Q: What is the target, and where is the site?

A: It is an HNH domain-containing protein from Pseudomonadota, possibly just one domain of it. The site is a largely helical surface near the C-terminus, mixing hydrophobic and charged side chains, with a few loop residues alongside.

Q: The target sequence is: MNLLIPIHATQPVRRTDISIKSKYTAYKVDLRTDFLKKCGYCGTADYYSGGQRGFHIDHFAPKIKFAHLINEYKNLVYCCPICNLGKSDDWPGDDPKTSFLNDIGYVDPCLPLYLDHIARDKSGQIVALTNLGKYIHTKLKLNLKRRQICWLLDKMESQLQILDKIIAEDEENLELLKAFRLVTKQYLEHIGILKSE

The starting nanobody, numbered sequentially along its chain, is: EVQLVESGGGLVQPGGSLRLSCAASGGTISDDSMGWFRQAPGKEREFVAAIWTLMDVTAYADSVKGRFTISADNSKNTAYLQMNSLKPEDTAVYYCAKSAGTGPADWGQGTLVTVSS

Structure prediction before any mutation:
Amino acid sequence: MNLLIPIHATQPVRRTDISIKSKYTAYKVDLRTDFLKKCGYCGTADYYSGGQRGFHIDHFAPKIKFAHLINEYKNLVYCCPICNLGKSDDWPGDDPKTSFLNDIGYVDPCLPLYLDHIARDKSGQIVALTNLGKYIHTKLKLNLKRRQICWLLDKMESQLQILDKIIAEDEENLELLKAFRLVTKQYLEHIGILKSE
Amino acid sequence: EVQLVESGGGLVQPGGSLRLSCAASGGTISDDSMGWFRQAPGKEREFVAAIWTLMDVTAYADSVKGRFTISADNSKNTAYLQMNSLKPEDTAVYYCAKSAGTGPADWGQGTLVTVSS
């Protein structure tokens, strides 16, 4: 049975108490916080792409088509460069309130609806669940191996932290030490894969 | 939030077997670690076994290695502890736990295992 993993363990939520700022670029710190330092679309943590400085602010309804929304916080998405460039100014029509039509377009990643279209499989690969999901998956290049590898690295790091805590309570337990070594070896192999991307 | 419910405890004679189950709801077990701990009367809670299903890694306390087997069925969102060759010193309340590493673990309510002749 294929269990599916949500792209976001915790759904990003744009704060409602945001102070109005004159330029959208001034919101980057707020977006980073609200998006939990991860890309809204693919879930990749920003430290894999230069942190806050390397990440982009995407205009969900594109700024070139909808200039009146350029500084609207509710229209901003914290995202990695690959997702931002893949989406670019693509939009299904002329209405900023209609983000998808006939299985073409996008879903705001802050909406639970996003998870109906995009998920991860057991191996950590991002998969499309619907025809709209397939459109998004293709446009944002969600099939790139780095998206899988970065997610797996974060999970292995969490496993190593858990093992380290347990080992601290039972330092001569050979089975725990072997498990730690195995996950560390896998971690280093995945780092090697990421470096060849 | 994730809820964990243990089952399968009971009274068993030395040398017997039991299978404990830990059913999870409100979250998946497929991307985190699952573990079993036990607490005998008057003693501190101790580690028994853990499984990391994403990487297929298991670990056991020395006192149970070779006798206990942890497993998971992701389709049922359930972790298991097969306990064979049970000894009176295995008598304890067994708790399952789910952890994401840096935060507090989610714990079940426990299931009592009594090994007595």
């Amino acid at each position: 049975m294929n269990l599916l993993i949500p792209i976001h363990a915790t759904q990003p939520v744009r704060r409602t108490d945001i102070s109005i700022k004159s330029k959208y670029t001034a919101y980057k710190v707020d977006l980073r916080t609200d998006f939990l330092k991860k890309c809204g679309y693919c879930g990749t943590a920003d430290y894999y792409s230069g942190g806050q400085r390397g990440f982009h602010i995407d205009h969900f309804a594109p700024k070139i088509k909808f200039a009146h929304l350029i500084n609207e916080y509710k229209n901003l998405v914290y995202c990695c460069p690959i997702c931002n460039l893949g989406k670019s100014d693509d939009w299904p029509g002329d209405d900023p309130k209609t983000s998808f039509l006939n299985d073409i377009g996008y879903v705001d990643p802050c909406l639970p609806l996003y998870l109906d279209h995009i998920a991860r499989d057991k191996s950590g690969q991002i998969v499309a669940l619907t025809n709209l999901g397939k459109y998004i998956h293709t446009k944002l290049k969600l099939n790139l191996k780095r998206r899988q590898i970065c997610w797996l690295l974060d999970k292995m790091e969490s496993q190593l932290q858990i093992l380290d805590k347990i080992i601290a309570e039972d330092e001569e337990n050979l089975e725990l030490l072997k498990a730690f070594r195995l996950v560390t070896k896998q971690y280093l192999e995945h780092i090697g894969i990421l470096k060849s991307e | 939030e994730v809820q964990l419910v243990e089952s399968g405890g009971g009274l068993v004679q030395p040398g017997g077997s039991l299978r404990l189950s830990c059913a999870a709801s409100g979250g998946t077990i497929s991307d985190d670690s699952m573990g079993w701990f036990r607490q005998a009367p008057g003693k501190e809670r101790e580690f028994v076994a853990a499984i990391w299903t994403l990487m297929d890694v298991t670990a056991y306390a020395d006192s149970v290695k070779g006798r206990f087997t942890i497993s998971a069925d992701n389709s049922k969102n359930t972790a298991y502890l097969q306990m064979n060759s049970l000894k009176p010193e295995d008598t304890a309340v067994y708790y399952c736990a789910k952890s994401a590493g840096t935060g507090p673990a989610d714990w079940g309510q426990g299931t009592l295992v009594t090994v007595s002749s």

How are mutations judged?

A: Each step is compared with the baseline, the best design so far. All structures and outcomes come from computation, and none is measured.

Q: What does Trp52His/Val57Met in CDR2 do?

A: It is predicted to be deleterious. Binder Trp52 lies against target Gln159 and Leu163, while Val57 only grazes Ala179, Leu182 and Val183. The variant has no reliable pose, so its contacts cannot explain the decline.

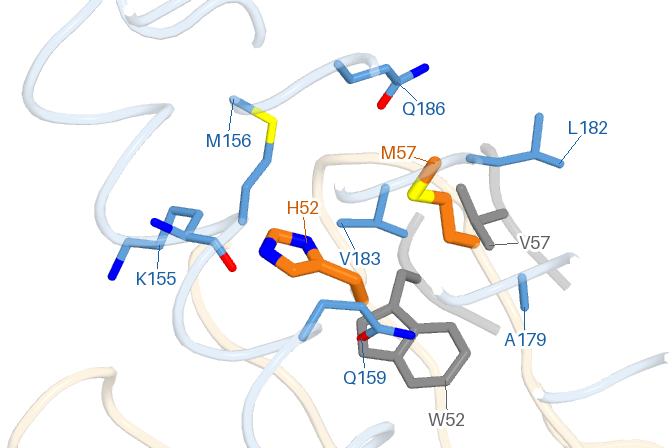
Trp52His/Val57Met near target Gln159, Ala179 and Val183, with old side chains gray, new ones orange and target residues blue. These views use one predicted model apiece and draw its polar contacts as dashes; the text goes by what most predictions agree on, which may be fewer bonds.

Q: And Trp52Phe/Thr53Val in CDR2, with Pro104Phe in CDR3?

A: This is predicted to be strongly beneficial and becomes the baseline. Phe52 keeps target Gln159 and Leu163 and adds Ile162. Phe104 also reaches Ile162, where proline had no steady contact, while residue 53 stays uninvolved. Aromatic cover over this hydrophobic patch plausibly helps, though no single mutation can be credited.

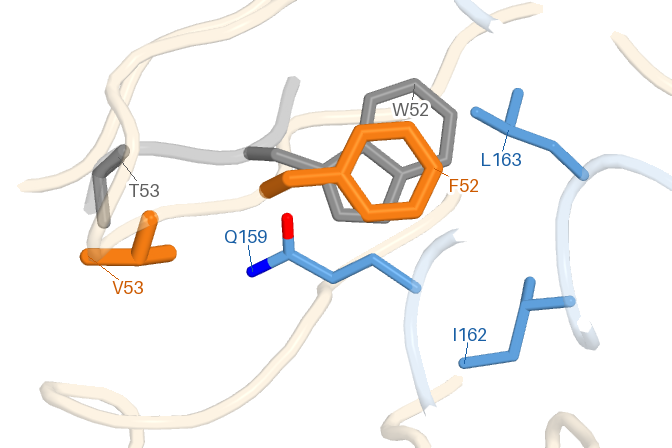
Trp52Phe/Thr53Val beside target Gln159, Ile162 and Leu163.

Q: What about Asp31Pro in CDR1, with Gly101Gln/Phe104Tyr?

A: The predicted effect is neutral, so the baseline stays. Pro31 retains packing on target Ile5, Trp151 and Lys155 but loses the salt bridge to Lys155, which binder Asp32 takes over. Gln101 gains a backbone hydrogen bond with target Ser158, and Tyr104 still covers Ile162.

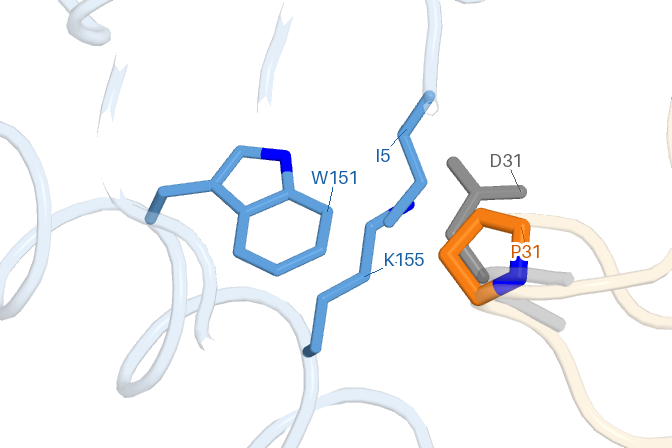
Asp31Pro beside target Ile5, Trp151 and Lys155.

Q: How does Phe52Tyr/Leu54Trp fare?

A: It is predicted to be strongly deleterious. Tyr52 keeps target Gln159 but loses Ile162 and Leu163. Trp54 gives up leucine's packing on target Trp151 and Lys155, instead meeting Met156 and hydrogen-bonding to the Lys122 backbone. The larger side chains seem to fit less well.

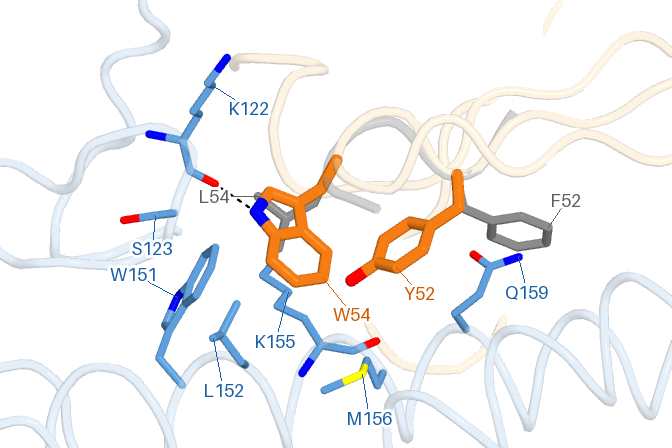
Leu54Trp/Phe52Tyr among target Lys122, Trp151, Met156 and Gln159.

Q: What happens with Ser30Asp/Phe52Trp/Leu54Glu?

A: The prediction is again strongly deleterious, with no dependable pose. In the baseline, Leu54 rests on target Trp151, Leu152 and Lys155. A charged glutamate may suit that greasy surface poorly, but the other mutations could contribute.

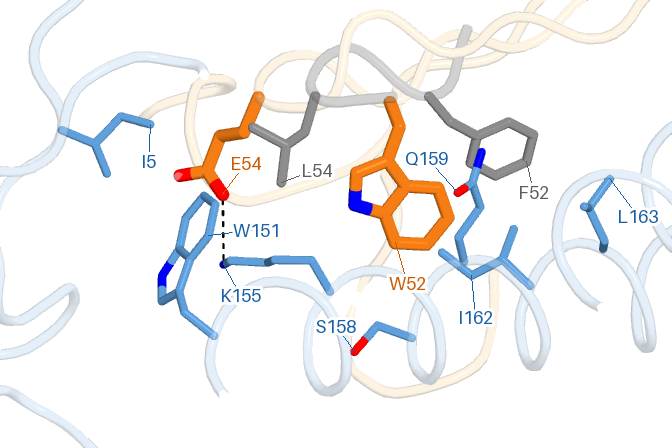
Phe52Trp/Leu54Glu near target Trp151, Lys155, Gln159 and Leu163.

Q: And Thr102Ala/Gly103Arg in CDR3?

A: The pair is predicted to be beneficial and is carried forward. Ala102 keeps the packing on target Gln161 and the backbone hydrogen bond with Lys165, losing threonine's additional bond to that lysine. Arg103, like glycine, only brushes target Ile162 and Lys165. These contacts do not explain the gain.

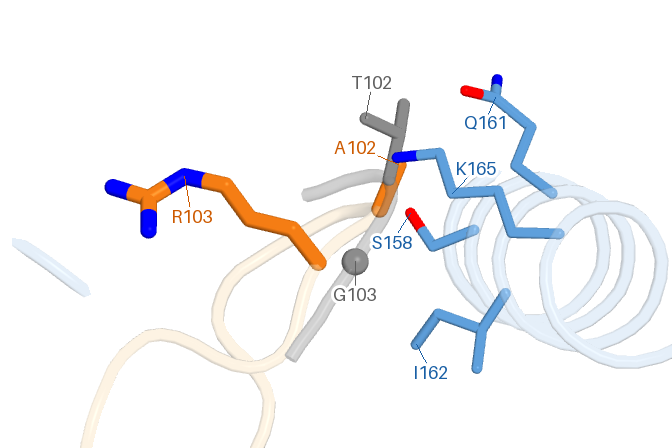
Thr102Ala/Gly103Arg beside target Gln161, Ile162 and Lys165.

Q: What does Ser33Gly/Thr58Val change?

A: It is predicted to be neutral and is not kept. Binder residue 33 loses its faint contact with target Gln159 and Ile162, and residue 58 skims Ala179 either way. Both appear peripheral.

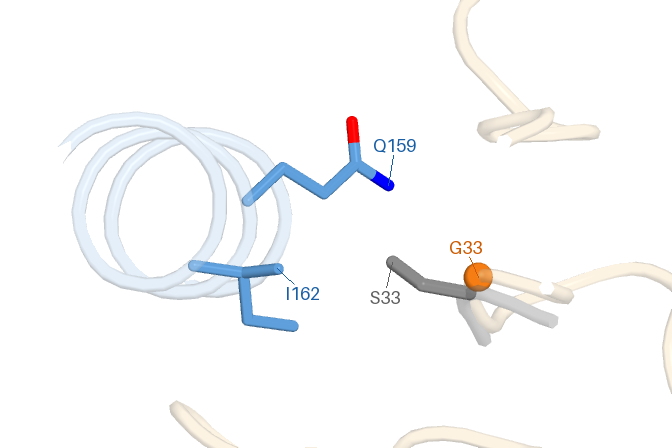
Ser33Gly near target Gln159 and Ile162.

Q: How about Leu54Tyr/Ala102Leu?

A: A strongly deleterious effect is predicted. Tyr54 holds target Trp151 and Lys155 but loses Leu152, and binder Asp31 stops packing on Trp151 and Lys155. Leu102 gains target Ser158 but drops the backbone bond with Lys165. Extra bulk at either position may shift the loops.

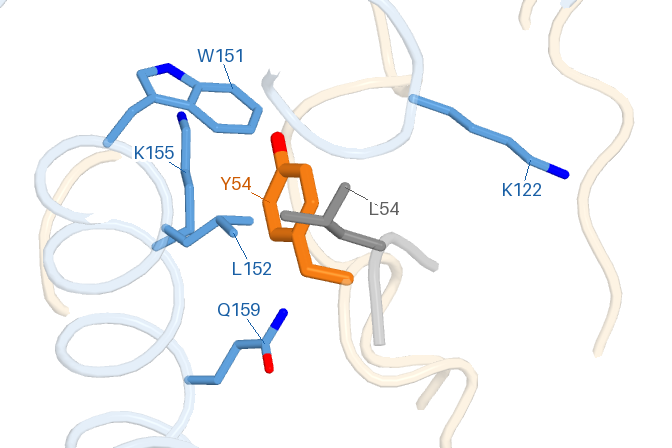
Leu54Tyr beside target Trp151, Leu152 and Lys155.

Q: And Ser30Pro/Val57Tyr?

A: That combination is predicted to be deleterious. Pro30 picks up target Leu3. Val57 by now nestles against target Ala179, Leu182 and Val183, whereas tyrosine keeps only Ala179 and hydrogen-bonds to the Glu175 backbone. The polar bond may not repay the lost hydrophobic packing.

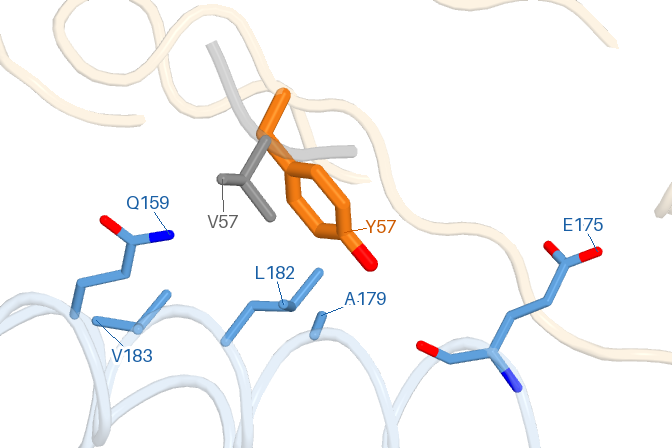
Val57Tyr near target Glu175, Ala179, Leu182 and Val183.

Q: What comes of Ser33Asp/Phe52Arg/Ser99Ile?

A: It is predicted to be strongly deleterious, and no trustworthy pose emerges. All three binder positions lie near target Ile162, which Phe52 covers along with Leu163. Placing charges by this hydrophobic patch is a plausible cause.

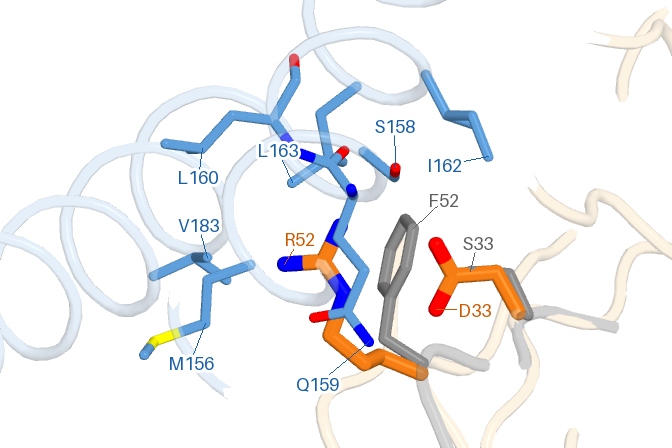
Phe52Arg/Ser33Asp, laid onto the earlier design's pose, near target Gln159, Ile162 and Leu163.

Q: What about Leu54Ala/Gly101Ala?

A: These too are predicted to be strongly deleterious. Ala54 loses target Trp151, Leu152 and Lys155, probably being too short to reach them. Ala101 has no steady contact, where glycine grazed target Ser158 and Ile162. The salt bridge to Lys155 passes from binder Asp31 to Asp32.

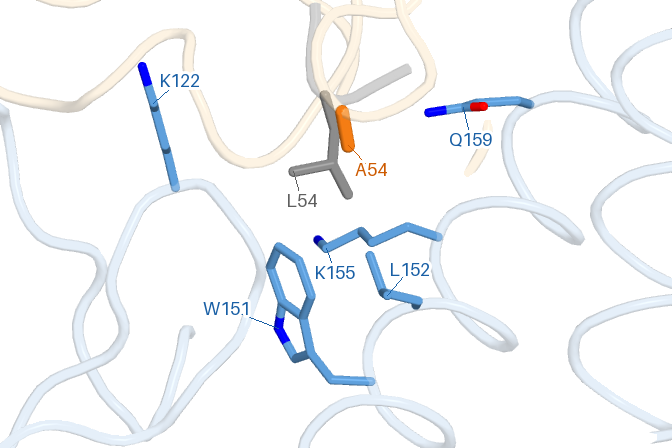
Leu54Ala near target Trp151, Leu152 and Lys155.

Q: How does Asp32Ala/Phe104Trp do?

A: It is predicted to be beneficial, giving a new baseline. Asp32 was barely in reach of target Lys155, so alanine sacrifices little. Trp104 stays on target Ile162 as Phe52 leaves it, and binder Ser30 and Asn74 gain target Ile5 and Leu3, respectively. The broader ring may cover Ile162 better, though its effect is not isolated.

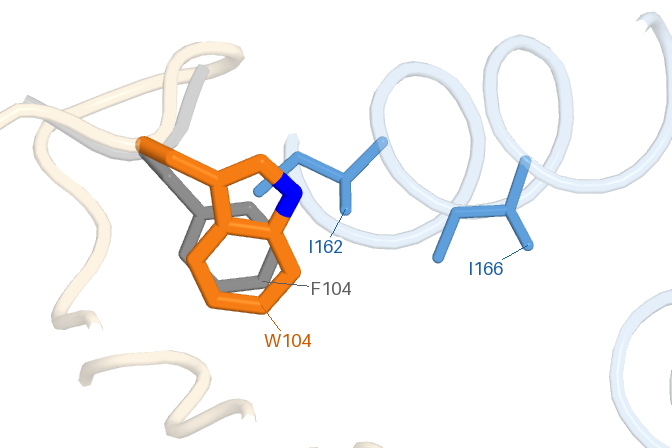
Phe104Trp beside target Ile162 and Ile166.

Q: And Ser33Ala/Phe52Tyr?

A: The predicted outcome is deleterious. Tyr52 meets target Gln159 and Leu163 just as phenylalanine does, Ala33 remains marginal, and binder Ser30 loses target Ile5. The contacts explain little, although tyrosine's hydroxyl may be unwelcome near Leu163.

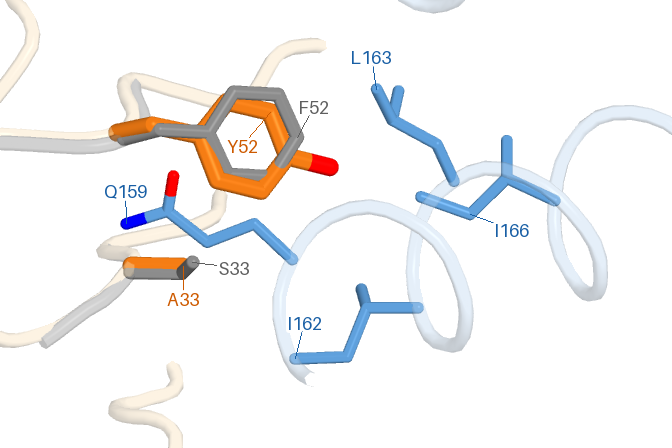
Phe52Tyr/Ser33Ala near target Gln159, Ile162 and Leu163.

Q: What does Phe52Val/Gly101Arg do?

A: It is predicted to be strongly deleterious. Val52 keeps target Gln159 but no longer reaches Leu163, suggesting that hydrophobicity without enough size falls short. Arg101 trades light contact with target Ser158 and Ile162 for a glancing one with Thr10.

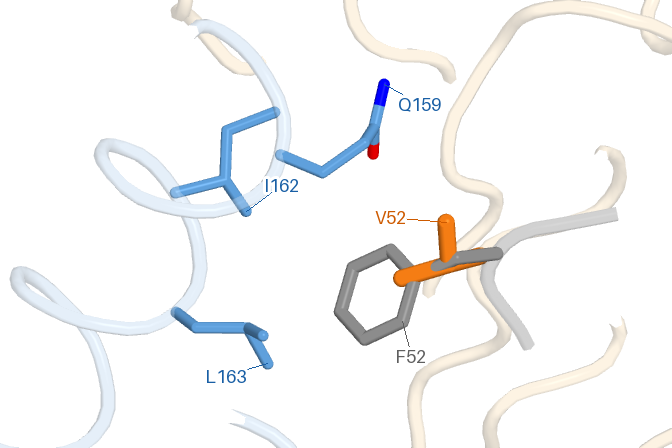
Phe52Val beside target Gln159, Ile162 and Leu163.

Q: What about Asp31Asn/Val53Ala?

A: A deleterious effect is predicted. Asn31 retains target Ile5 and Trp151 but loses both packing and salt bridge with Lys155, while Ala53 just brushes Gln159. Unlike in the Asp31Pro step, the binder has no Asp32 to take over the charge pairing, which may explain the difference.

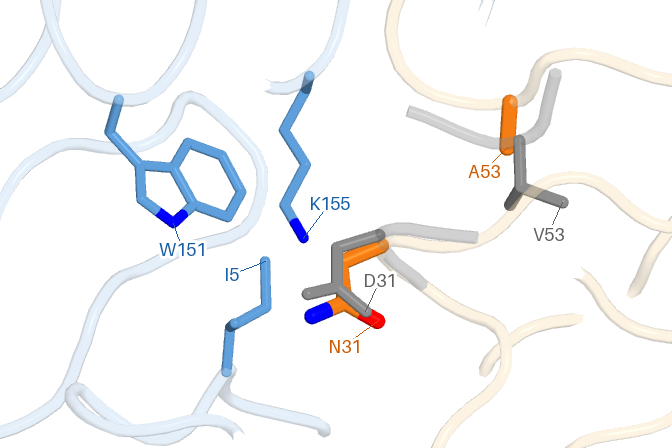
Asp31Asn/Val53Ala near target Ile5, Trp151 and Lys155.

Q: And Leu54Ile/Met55Tyr?

A: This pair is predicted to be deleterious. Ile54 preserves packing on target Trp151 and Lys155. Met55 spans target Met156, Val183 and Gln186, but tyrosine holds only Met156. A flexible chain may fit between these helices better than a rigid ring.

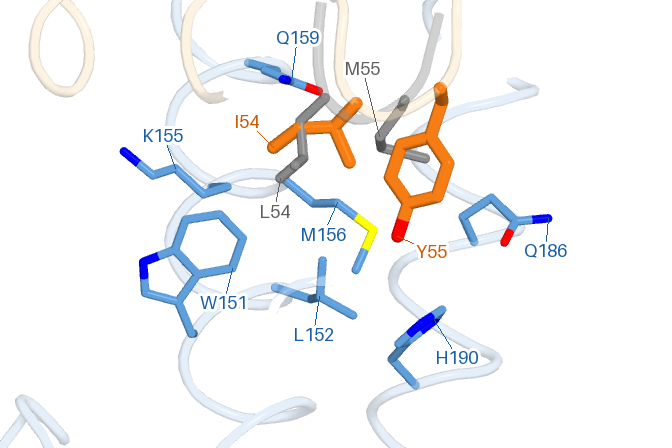
Leu54Ile/Met55Tyr among target Trp151, Lys155, Met156 and Gln186.

Q: Which design is best overall?

A: The one carrying Asp32Ala/Trp52Phe/Thr53Val/Thr102Ala/Gly103Arg/Pro104Trp. It is predicted to be far better than the start, with a confidently modelled interface.

Its sequence is: EVQLVESGGGLVQPGGSLRLSCAASGGTISDASMGWFRQAPGKEREFVAAIFVLMDVTAYADSVKGRFTISADNSKNTAYLQMNSLKPEDTAVYYCAKSAGARWADWGQGTLVTVSS

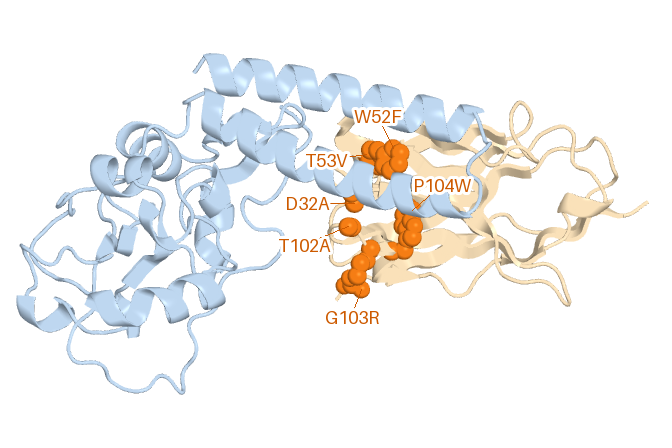
The final complex, with the target pale blue, the binder pale orange and side chains that differ from the start as orange spheres.

Q: So what does this target want from a binder?

A: The predictions favor a hydrophobic CDR2 of closely matched size: Phe52 on target Gln159 and Leu163, Leu54 on Trp151 and Lys155, Met55 on Met156, Val183 and Gln186, and Val57 on Ala179, Leu182 and Val183.

Around it, they favor an acidic binder residue, here Asp31, paired with target Lys155, an aromatic at binder position 104 over Ile162, and a small residue at 102 whose backbone bonds with Lys165. In the framework, left unmutated, Phe47 rests on target Ile166 and Leu176, Tyr60 makes a backbone hydrogen bond with Asn173, and Lys65 pairs with Glu175.

Since the mutations always come in groups, single-position preferences remain inferences. The predictions argue against charged or much smaller side chains at binder positions 52 and 54, tyrosine at 52, and bulky rings at 54, 55 and 57.